Researcher: The target is a DUF835 domain-containing protein from Methanomicrobiales, possibly just one domain of it. Its site is an exposed strand flanked by loops and helices, and the starting design is a 71-residue minibinder.

Target sequence: MTVRLWCWPGVTFELGQLKVLVAPPERMAALLELPEIVNFHTRYLHHGRSEVLFRVPPIRSEHFEPMTCATLEELMAAVRSSFHTVLMVEWSPALAAGLEVEERGRRMARLTAALKRRADSSIVIVFAPAMDEALRQVSAGADQTVWLVPRPAEPRPTVTVAARAKAQRTLTEA

Starting binder sequence: MDSEERIREEIEEAIDFLEKEYPDDLDYVFALNPNGRATFSAGDGPIFEINADEDQFVKLMREVLAERARQ

This is the structural model for those sequences.
Amino acid sequence: MTVRLWCWPGVTFELGQLKVLVAPPERMAALLELPEIVNFHTRYLHHGRSEVLFRVPPIRSEHFEPMTCATLEELMAAVRSSFHTVLMVEWSPALAAGLEVEERGRRMARLTAALKRRADSSIVIVFAPAMDEALRQVSAGADQTVWLVPRPAEPRPTVTVAARAKAQRTLTEA
Amino acid sequence: MDSEERIREEIEEAIDFLEKEYPDDLDYVFALNPNGRATFSAGDGPIFEINADEDQFVKLMREVLAERARQ
């Protein structure tokens, strides 16, 4: 049986993969309210005040372990020491702030390697409300980058739960 | 033909289909896969594959969505 957290058409959050998820914080909060999250021991790493966690009711603490990382080095240490089935990182540009471009590149490469290694035994998700230059390095090493984009008519808090992966469909089959 | 125009047309066709067949309840989901393959869907709807690199796809998708929001 494959261990899966969330399953959408063409996107399955499962063991062995590093994914970057770009979405409004309220959409990530809605995902964390889904029942699947309590099925797994989850480490949730964030910088400073989380843009997501204050939006949700307290998640059961026994299985969900938030942790604040003040620096990239703290983040990398937490990634390397995590043994949770699910590892989530709430990315913040502040983690890379003040670094020169070359030093930032080196540190982001190390973080990406650590995340990919962790993904060998975990579901690894790096979440951000927006893409930035540093996060793009993680995205380039990820197995998939996923964007959740609200429809223009109005924002919706609802996210499709646990949809199975779909076979390819083409418009040429009219 | 201009590759940007082809990609924009493919995005617009996918959105038209999804808005017609799945009108009320879903965010759009874009997934950028290795080898430059992008997929686009909503909810339990069909998956559309669009051949574009990440920067080009994101740029064009945002432009299409912004244009539609004005109308």
């Amino acid at each position: 049986m494959t261990v899966r957290l969330w399953c959408w058409p063409g996107v399955t959050f499962e063991l062995g993969q590093l994914k970057v998820l770009v979405a409004p914080p309220e959409r990530m909060a809605a995902l964390l309210e889904l029942p699947e999250i309590v099925n797994f021991h989850t480490r949730y790493l964030h910088h400073g005040r989380s843009e997501v966690l204050f939006r949700v009711p307290p998640i059961r603490s026994e299985h969900f372990e938030p942790m604040t990382c003040a620096t990239l080095e703290e983040l990398m240490a937490a990634v390397r020491s995590s043994f949770h089935t699910v590892l989530m990182v709430e990315w913040s540009p502040a983690l890379a702030a003040g670094l020169e471009v070359e030093e930032r590149g080196r540190r982001m490469a190390r973080l990406t390697a650590a995340l990919k290694r962790r993904a060998d035994s975990s579901i690894v998700i790096v979440f951000a409300p927006a893409m930035d230059e540093a996060l793009r390095q993680v995205s380039a090493g990820a197995d998939q980058t996923v964007w959740l984009v609200p429809r223009p008519a109005e924002p919706r808090p609802t996210v499709t739960v646990a949809a199975r992966a779909k076979a390819q469909r083409t418009l040429t089959e009219a | 033909m201009d590759s940007e125009e082809r990609i924009r047309e493919e995005i617009e066709e996918a959105i038209d289909f999804l808005e017609k067949e799945y009108p009320d309840d879903l965010d759009y989901v874009f997934a950028l896969n290795p080898n430059g393959r992008a997929t686009f869907s909503a909810g339990d709807g069909p998956i559309f594959e669009i051949n574009a690199d990440e920067d080009q796809f994101v740029k064009l998708m945002r432009e299409v969505l912004a244009e539609r929001a004005r109308q």

How do they meet?

Modeller: All structures and binding outcomes here are computed, with none measured experimentally. The binder's first strand runs alongside the target's, with backbone hydrogen bonds joining binder Y28, F30 and L32 to target V149, W147 and T145. Each variant is compared with the working design, meaning the best so far, which is initially the starting sequence.

Researcher: What does E49S do in the binder's third strand?

Modeller: E49 has no consistent contact with the target, and predicted binding is essentially unchanged. Serine finds no partner either, suggesting that the glutamate is dispensable. The working design keeps E49.

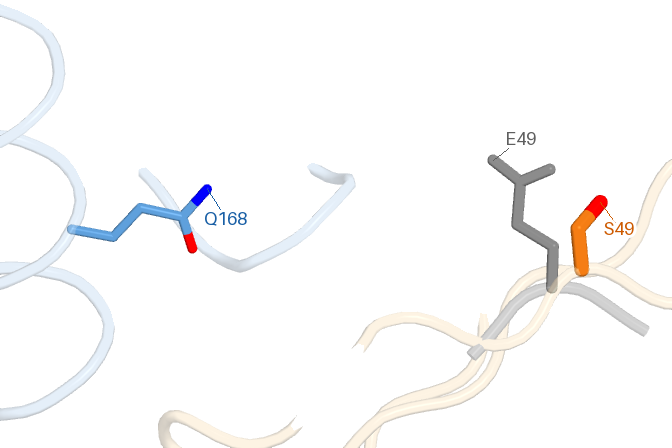
E49S near target Q168, with the old side chain in gray, the new one in orange and target residues in blue. These views use one predicted model apiece and draw its polar contacts as dashes; a bond that most other predictions lack is treated as absent in the text.

Researcher: And D44N, where a binder loop brushes target P9?

Modeller: Predicted binding stays about the same. The asparagine makes no lasting contact, the pose shifts, and binder L65 and A69 lose their packing against target P152. Those contacts may contribute little. The mutation is not kept.

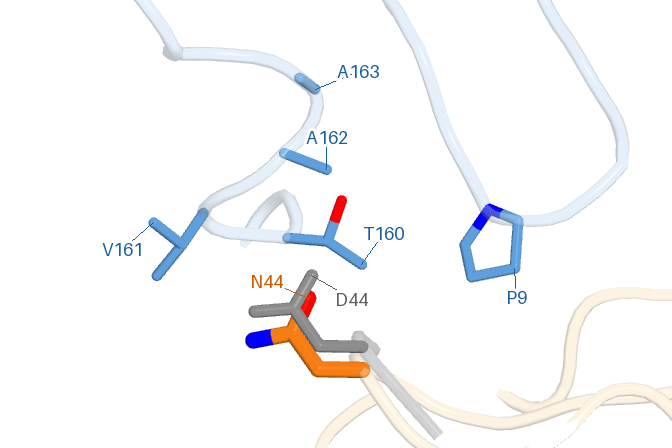
D44N with target P9 and T160 through A163.

Researcher: Binder D27, in the first strand, forms a salt bridge with target R27. What happens with D27V?

Modeller: It reduces predicted binding. The variant cannot be placed reliably on the target, so its contacts are unknown. Valine has no charge to pair with arginine, which makes the missing salt bridge a likely cause. D27 stays.

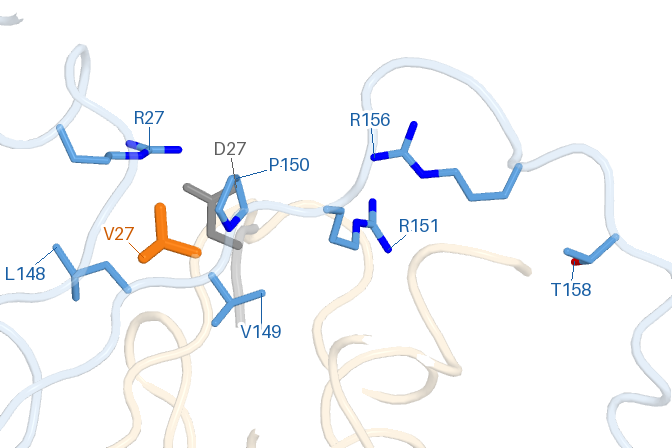
D27V with target R27 and L148 through R151.

Researcher: Further along that strand, A31 rests against target Q144. What about A31P?

Modeller: Predicted binding is greatly reduced, and no dependable arrangement of the complex emerges. Proline lacks an amide hydrogen and restricts the backbone, so it probably distorts the strand between binder F30 and L32, which both pair with the target. Alanine is retained.

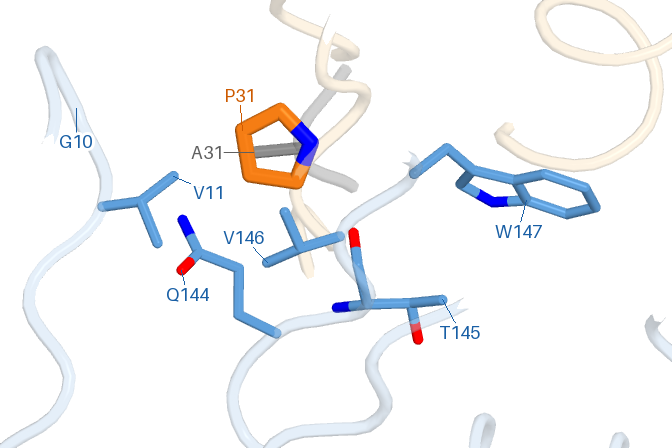
A31P laid onto the earlier design's pose, with target G10, V11 and Q144 through W147.

Researcher: How does V58I fare in the binder's second helix, where valine lies against target W147?

Modeller: It leaves predicted binding practically unchanged. Isoleucine meets the same tryptophan, while binder L65 loses contact with target P152. Either branched hydrophobic side chain seems to suit the ring, and V58 remains.

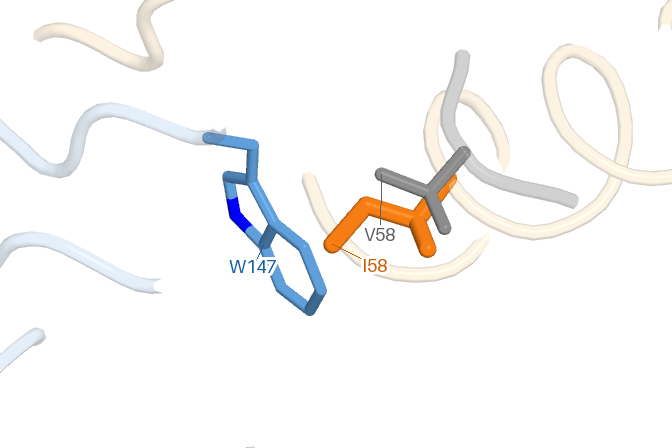
V58I beside target W147.

Researcher: What if the alanine next to target Q144 becomes aromatic, with A31Y?

Modeller: There is a large reduction in predicted binding. The pose is too uncertain to assign contacts, though a bulky ring may be hard to fit beside the paired strands. The working design still has A31.

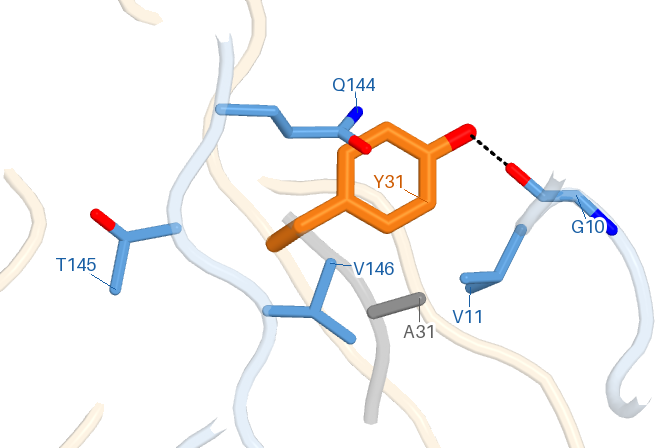
A31Y with target G10, V11 and Q144 through V146.

Researcher: E49K reverses the charge of the binder glutamate that has no regular target partner. Does that matter?

Modeller: Predicted binding is reduced, with no trustworthy placement of the binder. Since serine is tolerated here, the added positive charge or lysine's length is a likelier cause than loss of the acid. No contact establishes this. E49 is kept.

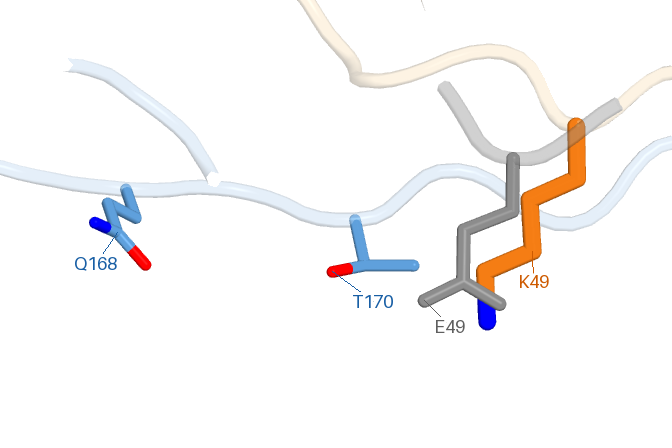
E49K with target Q168 and T170.

Researcher: In the second helix, binder E54 only grazes target M131, R136, S139 and T145. What does E54F do?

Modeller: Predicted binding is improved. Phenylalanine settles against target R136, S139, T145 and W147, and binder M61 also gains contact with that tryptophan. Although partly polar, this patch offers a ring and the carbon portions of arginine and threonine, which probably suit an aromatic group better than a carboxylate that is costly to bury. E54F enters the working design.

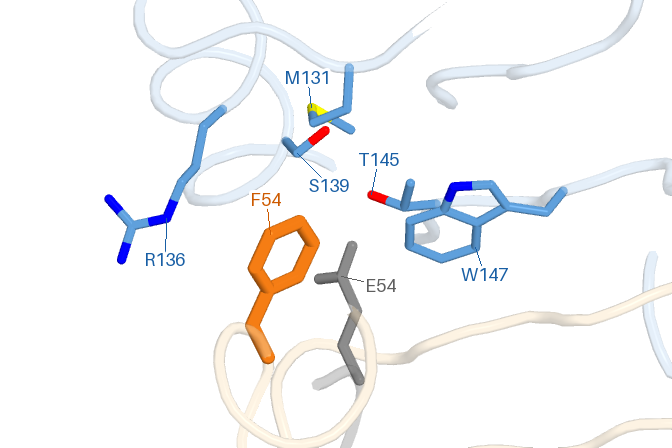
E54F with target M131, R136, S139, T145 and W147.

Researcher: What about S41Y in the binder's second strand, where serine lightly touches target P9?

Modeller: This mutation improves predicted binding. Tyrosine lies against target G10, where the absence of a side chain may let a ring approach the backbone. The pose also shifts: binder Y28 and V29 gain packing with target V149 and L148 respectively, while binder I47 leaves target P9 and binder M61 leaves target W147. The benefit could therefore come partly from repositioning. S41Y is carried forward with E54F.

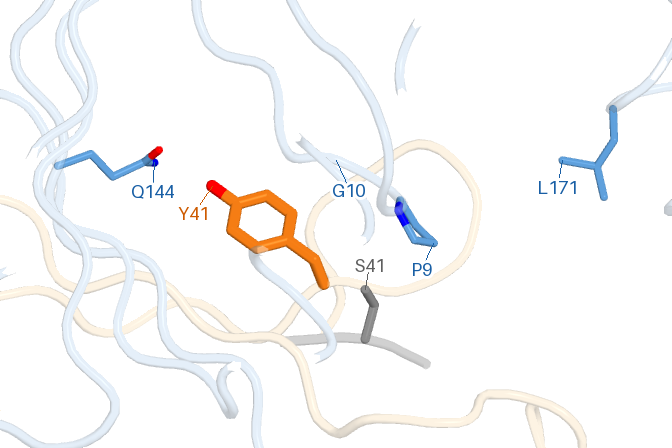
S41Y with target P9, G10, Q144 and L171.

Researcher: L18 in the binder's first helix just reaches target R151. How does L18V compare?

Modeller: Predicted binding is about level with the working design. Valine has the same marginal contact, and binder D27 loses a contact with target P150. Position 18 seems peripheral to the interface, and leucine stays.

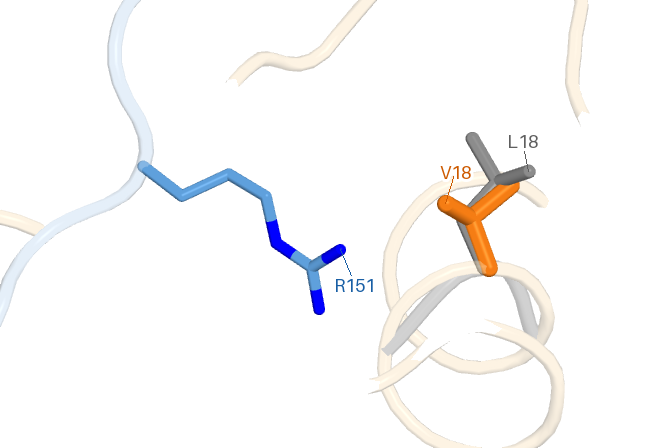
L18V near target R151, with the old binder laid onto the new pose.

Researcher: And L26V? That binder loop residue shares a backbone hydrogen bond with target R151.

Modeller: The result is little or no change in predicted binding. Valine preserves the bond, which joins the two backbones and so plausibly tolerates the swap. Binder L32 gains contact with target W147, while binder D27 loses target P150 and binder N33 loses its hydrogen bond to target Q144. L26 remains.

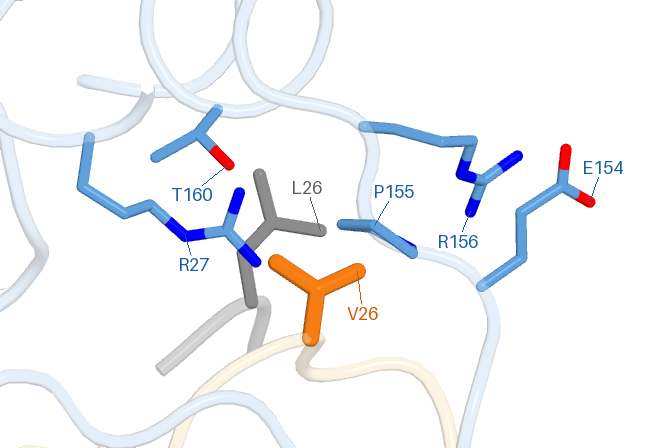
L26V with target R27, E154, P155, R156 and T160.

Researcher: With F54 and Y41 now in the binder, what does A31Y do? The alanine still sits against target Q144.

Modeller: Predicted binding is reduced in this setting too. Tyrosine hydrogen-bonds to the backbone of target G10 and V11 and contacts both, along with Q144 and V146. Binder L18, P34 and M61 gain interactions, but binder N33 loses its bond to target Q144, and binder F54 loses target S139.

Taken together, both tyrosine variants suggest that accommodating the ring costs more than it returns. Extra contacts alone do not make a better design, and A31 stays.

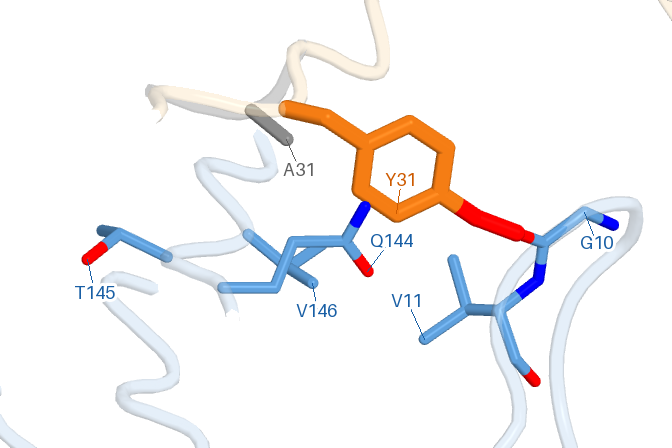
A31Y with target G10, V11 and Q144 through V146, the old binder laid onto the new pose.

Researcher: Binder Y41 rests on target G10. What follows from Y41W?

Modeller: Tryptophan reduces predicted binding. It still lies against that glycine, so the contacts do not explain the difference. Tyrosine may offer a fit that serine is too small to reach and tryptophan too broad to match. The working design keeps Y41.

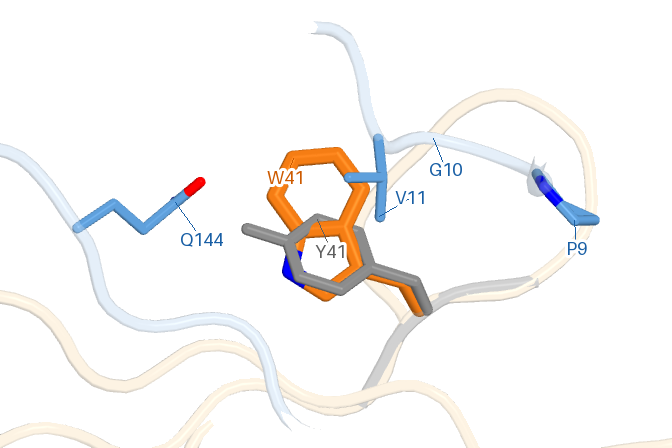
Y41W with target P9, G10, V11 and Q144, the old binder laid onto the new pose.

Researcher: What about V29I in the binder's first strand, where valine meets target L148?

Modeller: Here predicted binding is improved. Isoleucine keeps that contact and also reaches target P9. Its extra carbon probably fills a small hydrophobic gap between the target's strand and loop, while its branched shape still favors a strand. V29I joins the working design.

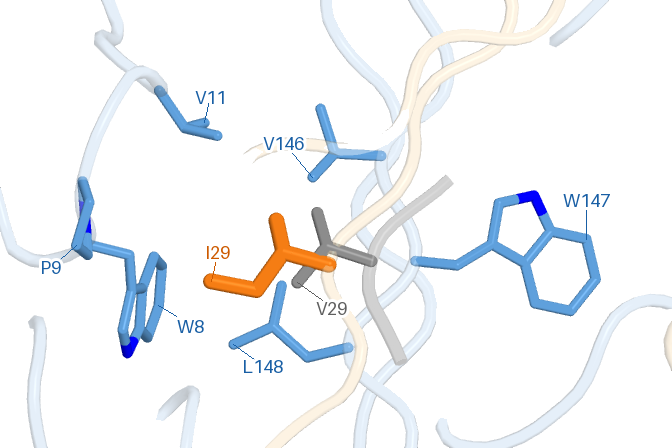
V29I with target W8, P9, V11 and V146 through L148.

Researcher: Binder D25, in the loop before that strand, makes glancing contact with target R151. What does D25W do?

Modeller: Predicted binding is sharply reduced, even though tryptophan contacts target P9 and the residue forms a backbone hydrogen bond with target R151. These gains do not account for the result. Aspartate may support a loop shape that the large ring disturbs. D25 is retained.

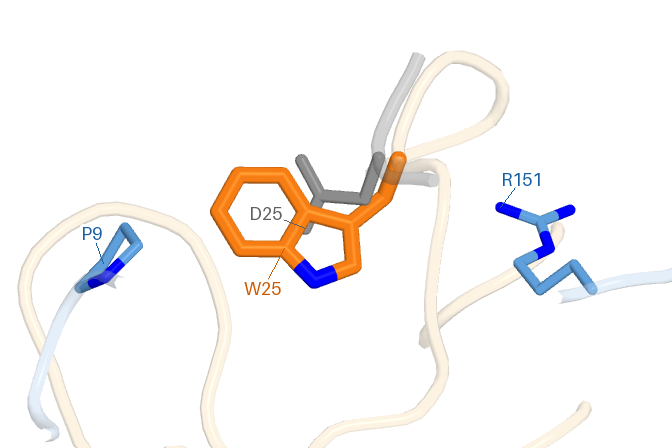
D25W with target P9 and R151.

Researcher: In the same loop, binder Y22 has a backbone hydrogen bond with target R151. How does Y22Q fare?

Modeller: It greatly reduces predicted binding and leaves the binder's position unresolved. Glutamine can form hydrogen bonds, but may lack the reach or ring packing needed to organize this loop. Y22 stays.

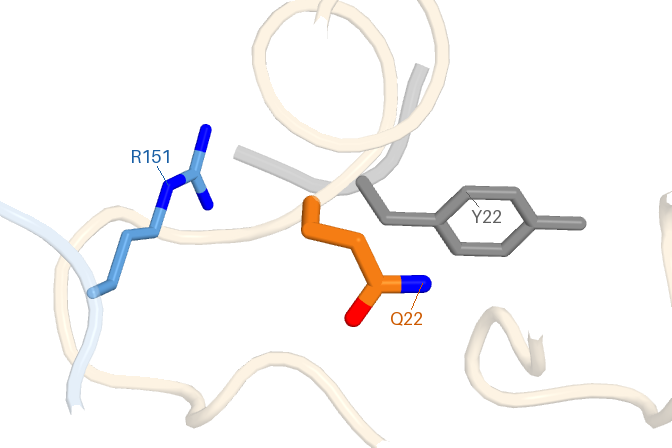
Y22Q beside target R151.

Researcher: Which design is best overall?

Modeller: The one carrying V29I, S41Y and E54F. Its predicted binding is greatly improved over the start, and its interface is modelled with confidence.

Final binder sequence: MDSEERIREEIEEAIDFLEKEYPDDLDYIFALNPNGRATFYAGDGPIFEINADFDQFVKLMREVLAERARQ

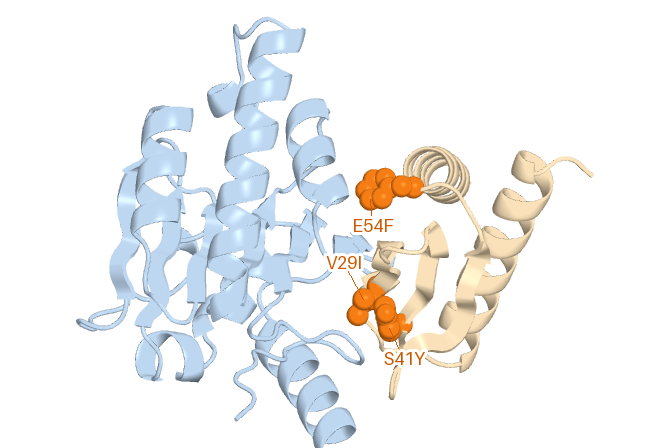
The final complex, with the target in pale blue, the binder in pale orange and the V29I, S41Y and E54F side chains as orange spheres.

Researcher: What does this target want from a binder?

Modeller: The predictions favor a paired strand, with binder L26, Y28, F30 and L32 bonding through their backbones to target R151, V149, W147 and T145. Around it, they favor fitted side chains on the binder: isoleucine at 29 between target P9 and L148, tyrosine at 41 over target G10, and phenylalanine at 54 against target R136, S139 and T145. Binder F30 and a valine or isoleucine at 58 cover target W147, while binder L65 meets target V149.

Binder D24, D27 and D55 form modelled salt bridges with target K166, R27 and R136, although only D27 is probed by a mutation. The predictions also favor keeping binder Y22, D25 and the small A31, and avoiding glutamine at 22, valine at 27, proline or tyrosine at 31, tryptophan at 25 or 41, and lysine at 49.